Client: The target is an isoprenyl transferase from Streptomycetaceae: MNAGGPRHVGIVLDGNRRWAKERGLSPSDGHRIGFGRIPQVLSWCEESGIPLVTLWMLSTENLRRDPAEVEALMEIITGAVLQLSWAGRWRIRHLGEGDALPPRVAQAVRHAEQASADAPDTLTVNLAIAYGGRREIASAVRRLLGGWAREGVPADEAAKLLTVEDLSRAISGGQPDPDLLIRTSGERRSSGFLLWGGVGAELWFTPTYWPDFTRQHLTQALTHYREAHRR

The starting binder is this nanobody: EVQLVESGGGLVQPGGSLRLSCAASGFTFDDLLESWVRQAPGKGLEWVATISSRSLFIDYVDSVKGRFTISRDNAKKSLYLQMNSLRAEDTAVYYCAKFVLDPDGTIKFYRGQGTLVTVSS

Modelled complex:
């Protein structure tokens, strides 16, 4: 039981490239090692009674990096996603622009969702891949407008129907809003991570790079959350 | 048509080493991920190690980190597991496994028939 703890933790997995650079390693080495940390951190989250975790693995901005680095990153993400799905430990969902991904990556992500559907529901993991917070909002608006257009609703009437509540449902998909956001590597900003739902989230930052994230860091973040919500 | 054949198992004393090989034969498909998995007597299947097509993603279960090394030779269509500092708890049938993107756009999972590793005094 997670008494007084967060129901939905979002994590920005930042610092893989800097971690690698400090060690004379390639960016791909940093991403490999960093994404390899995910199962252990998810285990700690599950043991702490957290029912929902969202991990920002790849932003839409990351797709504009050097093509060779992006290609390597796609292979690493595919491997991490398929490995998580094979392990069968957690339910996996995708957040992001699937159409912006190479077909093999998009198919691997879709496979992970399908193969994990029967996993225990103690922890659900959203993998934010080709994800941007502003794009998430724009996509939700397009889905709502598209639906109304199919019903024959004129554009000016659709504009009147579009509410905060409609957007919230379209974005959340029935999941609770994040109430704790964690970012590694020292930046003290969200960069649009879970922009709509995260408006009320407690923010916790650490200068530690993602590959060095420990159980103690998670415990500190959870303690911070509980202290902020002691009422 | 795709066949995965493991070899290199056997009886070894604690602290010893073995090198497992997995040869793929049949038609060539797009290769997403290859893994070693094992099944100890009376237990379920346990993931051991994973490697992607160009070895850019590699991961191990905690119990074997520092002792086992996964590698691949794409020209030979072979997957390897170097197992050092073997312990009694490593006793299992070891299987190679492969995620493949089929031409129809679906992901398929293949597993071989396994090779037995026994670690005993």

Where do they meet?

Consultant: On a helical face of the target. With sequential numbering along each chain, not an antibody scheme, the binder's CDR2 surrounds target E75 and I76, CDR1 covers G79 and L82, and CDR3 reaches W86 and the stretch from R104 to H111. Binder W47 and T50 hydrogen-bond to target Q83. All structures and binding effects here are model predictions, so experiments could show otherwise.

Client: What does the binder mutation L56G do?

Consultant: It ranks worse than the start. In CDR2, L56 rests against target A72, E75 and I76, whereas glycine only grazes R32, E75 and I76. Binder S55 gains a backbone hydrogen bond to E75, apparently too little to replace the lost packing.

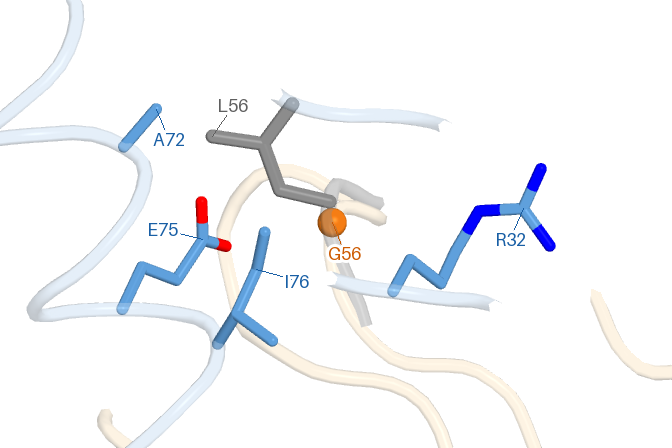
L56G near target R32, A72, E75 and I76, with the old side chain gray, the new orange and target residues blue. The close-ups each come from a single predicted structure, whose polar contacts are dashed; the discussion ignores those that don't recur across predictions.

Client: And R54Y?

Consultant: That is expected to reduce affinity sharply. R54 in CDR2 contacts target E71 and forms a salt bridge and backbone hydrogen bond with E75. The variant has no reliable pose, plausibly because this acidic patch favors a positive charge.

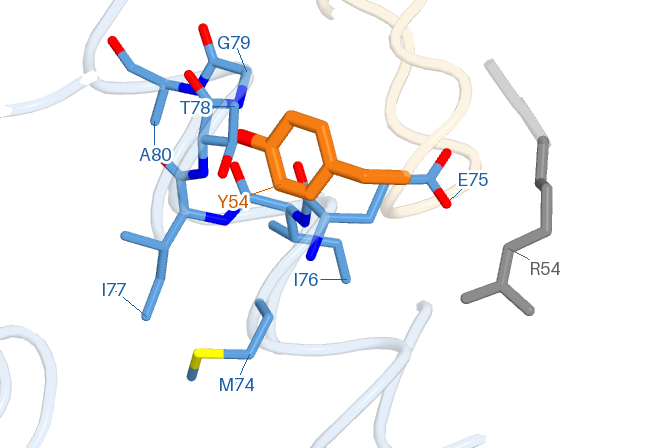
R54Y laid onto the earlier pose, near target E75 and I76.

Client: What about L33E/S53A/F99Y?

Consultant: It ranks far worse and cannot be placed confidently. Originally, L33 in CDR1 covers target G79 and L82, S53's backbone bonds to E75, and F99 in CDR3 meets W86 and H111. Burying glutamate against a nonpolar patch may be costly, but this step isolates no single cause.

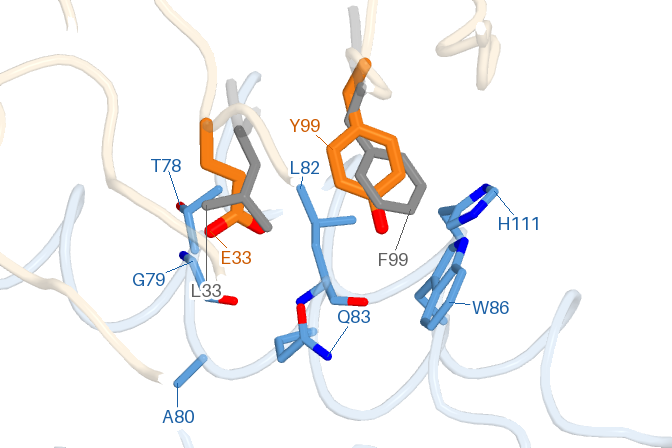
L33E and F99Y laid onto the earlier pose, near target G79, L82, W86 and H111.

Client: How does S35Y/I107D/F109M fare?

Consultant: It is expected to be a much weaker binder, with no dependable pose. S35 only brushes target Q83, while in CDR3, I107 lies across Q107, A108 and H111, and F109 against W86. Crowding at 35 or poorer CDR3 packing could contribute.

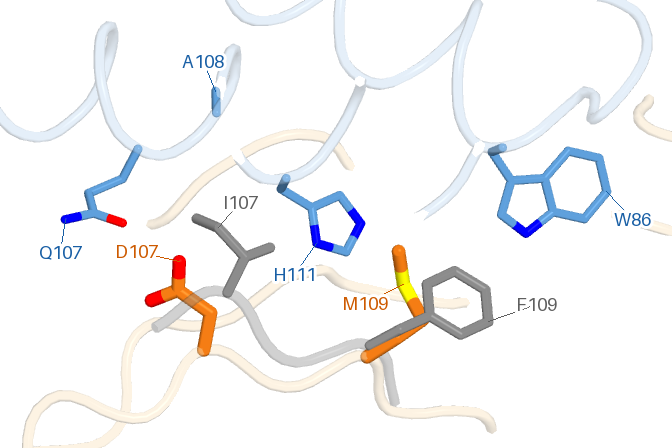
I107D and F109M laid onto the earlier pose, near target W86, Q107, A108 and H111.

Client: What happens with L56V?

Consultant: It ranks worse. Valine keeps contact with target E75 and I76 but loses A72, suggesting that leucine's extra reach matters.

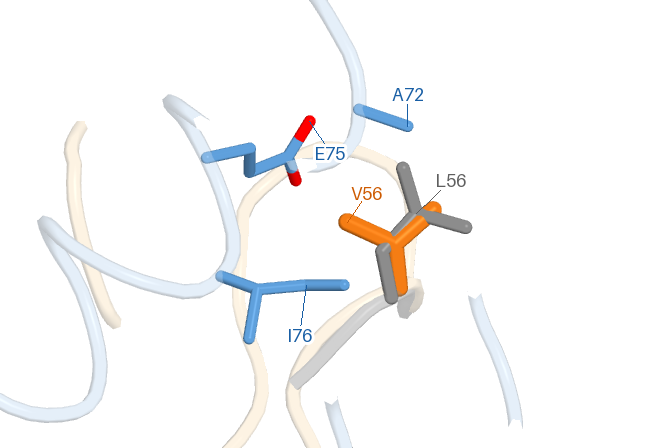
L56V beside target A72, E75 and I76.

Client: And L56H?

Consultant: Histidine is expected to reduce affinity greatly. It touches the same target residues as leucine, and binder S53 gains a hydrogen bond to target E75, but binder R54 loses its salt bridge there. A polar ring may fit poorly and unsettle the loop.

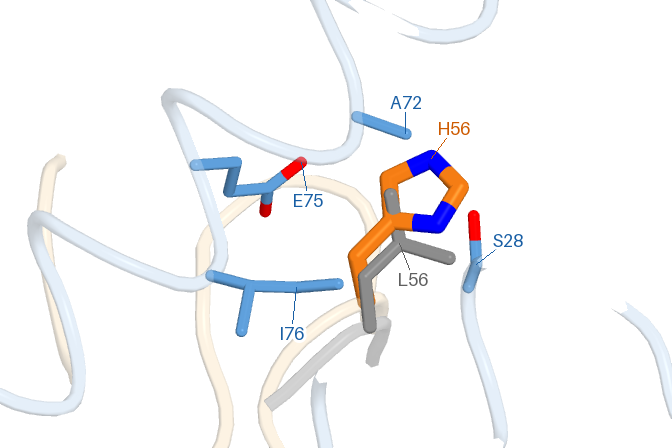
L56H beside target S28, A72, E75 and I76.

Client: What does S53V do?

Consultant: It ranks better and becomes the parent sequence, the basis for further mutation and comparison. Either residue bonds to target E75 through its backbone, so the contacts do not explain the gain.

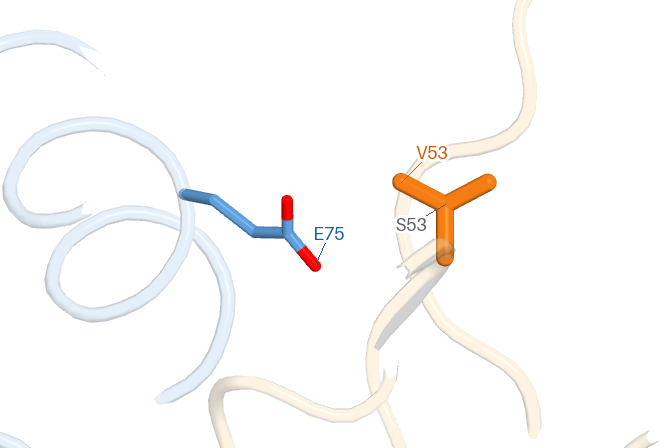
S53V beside target E75.

Client: How about L101D?

Consultant: Expect a much weaker binder. L101 in CDR3 leans on target R104 and Q107, and aspartate leaves the pose uncertain. Although arginine is positive, leucine probably packs along the carbon portions of these side chains, which a short carboxylate would do poorly.

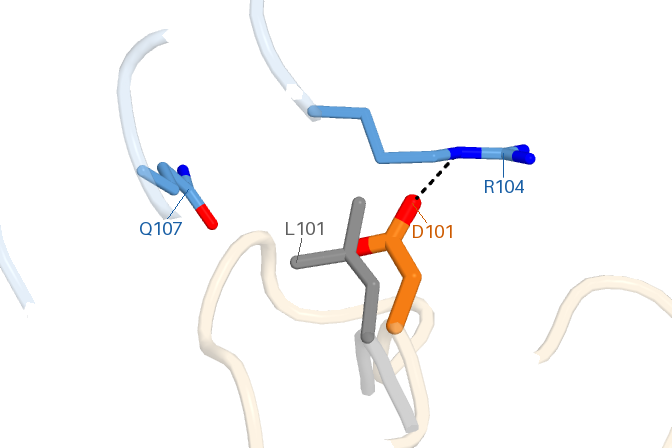
L101D beside target R104 and Q107.

Client: And L32N/F57D/F99I?

Consultant: That ranks far worse, without a trustworthy pose. In the parent sequence, L32 meets target L82 and R104, F57 spans I76, G79, A80 and Q83, and F99 touches L82 and H111. The combined loss of hydrophobic surface is a likely cause.

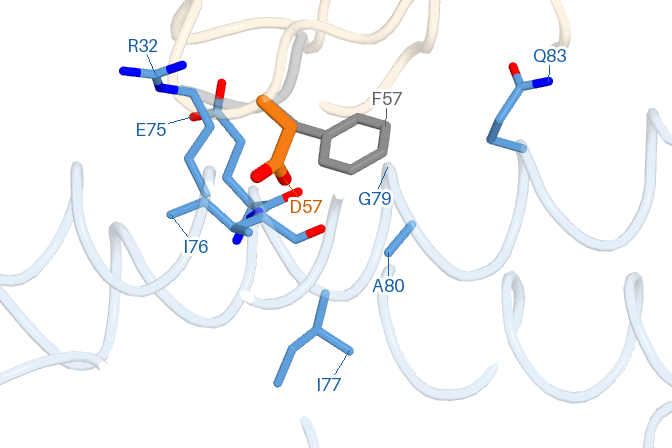
F57D laid onto the earlier pose, near target I76, G79, A80 and Q83.

Client: What comes of V53E/L56G/F109D?

Consultant: It is expected to reduce affinity severely, and no clear pose emerges. L56G already ranks worse alone. The other mutations put one acid near target E75 and another where phenylalanine meets W86, possibly adding repulsion and removing more packing.

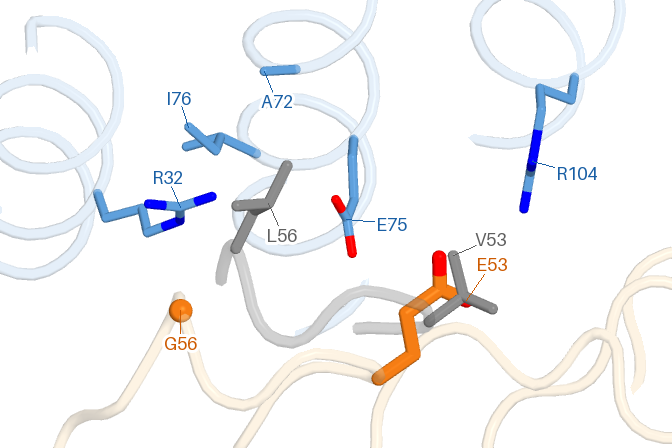
L56G and V53E with target A72, E75, I76 and R104.

Client: What about V53H?

Consultant: It ranks far worse. Valine's backbone bonds to target E75, while the histidine variant cannot be positioned reliably. Since serine and valine both fit, the ring may be too bulky for this part of CDR2.

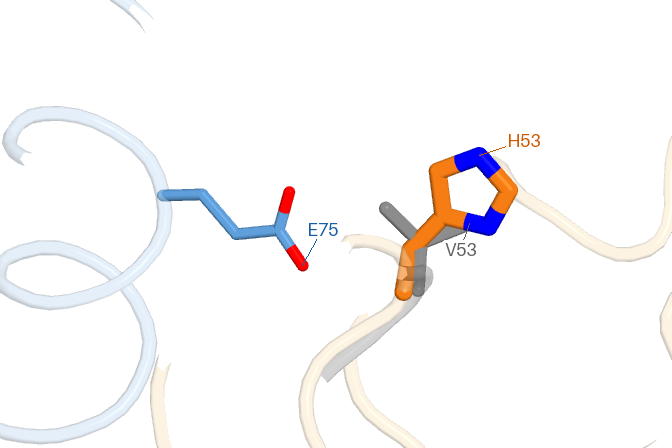
V53H laid onto the earlier pose, near target E75.

Client: And F29D/F57Y/F109H?

Consultant: Together they are expected to enhance affinity, and all three join S53V in the parent sequence. Y57 still covers target I76, G79, A80 and Q83, H109 still meets W86, and position 29 has no lasting contact either way. Keeping rings probably preserves the packing, but the contacts neither explain the gain nor single out a mutation.

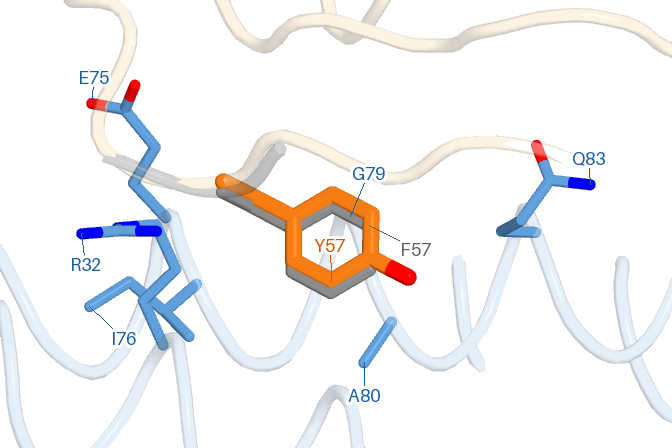
F57Y beside target I76, G79, A80 and Q83.

Client: What does I58F do?

Consultant: It ranks better and is carried forward. I58 in CDR2 scarcely reaches target R32, whereas phenylalanine settles against it. A broad ring suits arginine's long, flat-ended side chain, which seems to outweigh binder Y57 losing contact with target Q83.

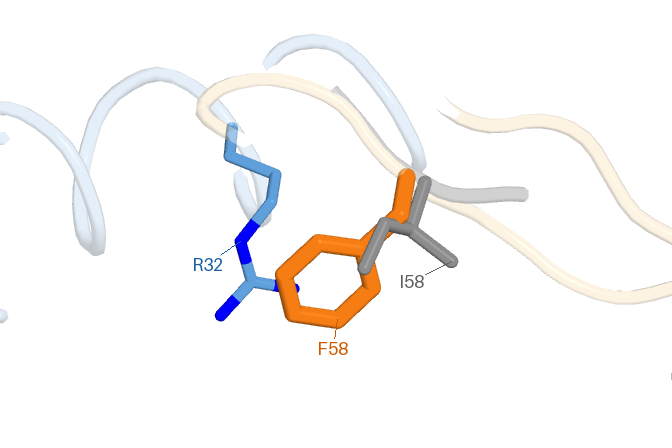
I58F beside target R32.

Client: How does L33I/S52I/L101P fare?

Consultant: It is expected to be a far weaker binder, with its pose unresolved. L33 contacts target G79, L82 and Q83, S52 hydrogen-bonds to E75, and L101 meets R104 and Q107. Altered branching at 33, the missing hydroxyl at 52 or proline's constraint on CDR3 could each matter.

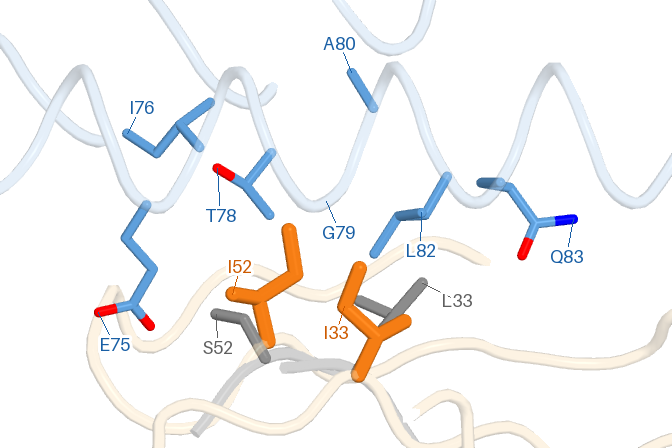
L33I and S52I laid onto the earlier pose, near target E75, G79, L82 and Q83.

Client: And D30E/L56K/D59Y?

Consultant: This step ranks far worse. E30 gains a salt bridge to target R104 and Y59 packs against Q83, where both aspartates had hardly any target contact, and K56 retains leucine's partners. Elsewhere, binder S55 gains a backbone bond to E75 and L33 trades Q83 for W86. However, binder V37 loses W86, and R54 loses its packing on E75 while sitting near the like-charged target R104. That repulsion and rearrangement may outweigh the additions.

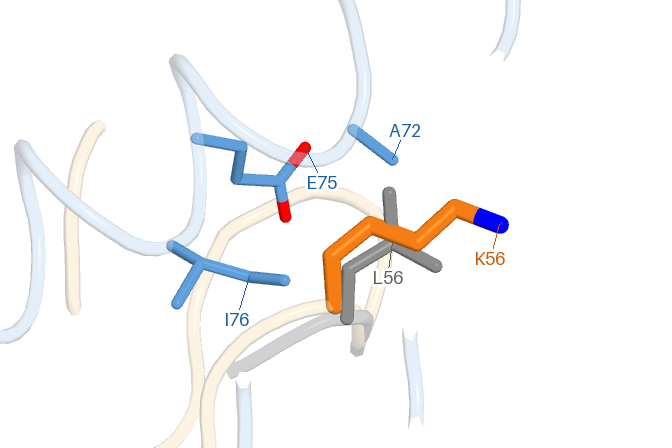
L56K beside target A72, E75 and I76.

Client: What about S35D/F58I/F99L?

Consultant: It is expected to reduce affinity substantially. F58I gives up the packing against target R32, L99 keeps L82 but loses W86 and H111, and binder L33 loses Q83. D35, like serine, only skims Q83. Removing both rings probably contributes, though the three effects cannot be separated.

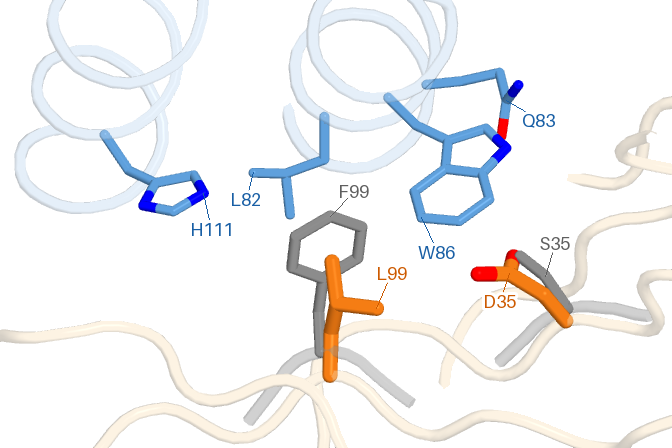
F99L and S35D near target L82, Q83, W86 and H111.

Client: Which design is best overall?

Consultant: The one carrying F29D/S53V/F57Y/I58F/F109H, which ranks far better than the start and has a confidently predicted interface: EVQLVESGGGLVQPGGSLRLSCAASGFTDDDLLESWVRQAPGKGLEWVATISVRSLYFDYVDSVKGRFTISRDNAKKSLYLQMNSLRAEDTAVYYCAKFVLDPDGTIKHYRGQGTLVTVSS

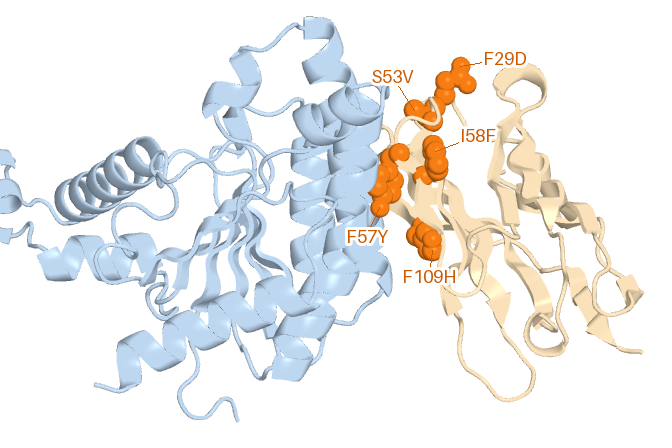
The final complex, with the target pale blue, the binder pale orange and side chains that differ from the start as orange spheres.

Client: So what does this target want from a binder?

Consultant: The predictions favor polar anchors amid hydrophobic packing. Around target E75, that means a hydroxyl at binder position 52, a compact valine at 53, arginine at 54 and leucine at 56. Aromatic rings at binder 57 and 58 cover target I76, G79 and A80, and R32, respectively.

Across target L82, W86 and the R104 to H111 stretch, the favored design keeps binder L32, L33, L101 and I107 nonpolar, with rings at 99 and 109, although only L101 is changed on its own. Binder V37 against W86, and W47 and T50 bonding to Q83, support the interface but are never varied.

The predictions argue against putting acids at the packing positions, shortening L56 or making it polar, placing histidine at 53 and giving up R54's charge. Even a new salt bridge may not improve predicted affinity if the existing contacts shift around it.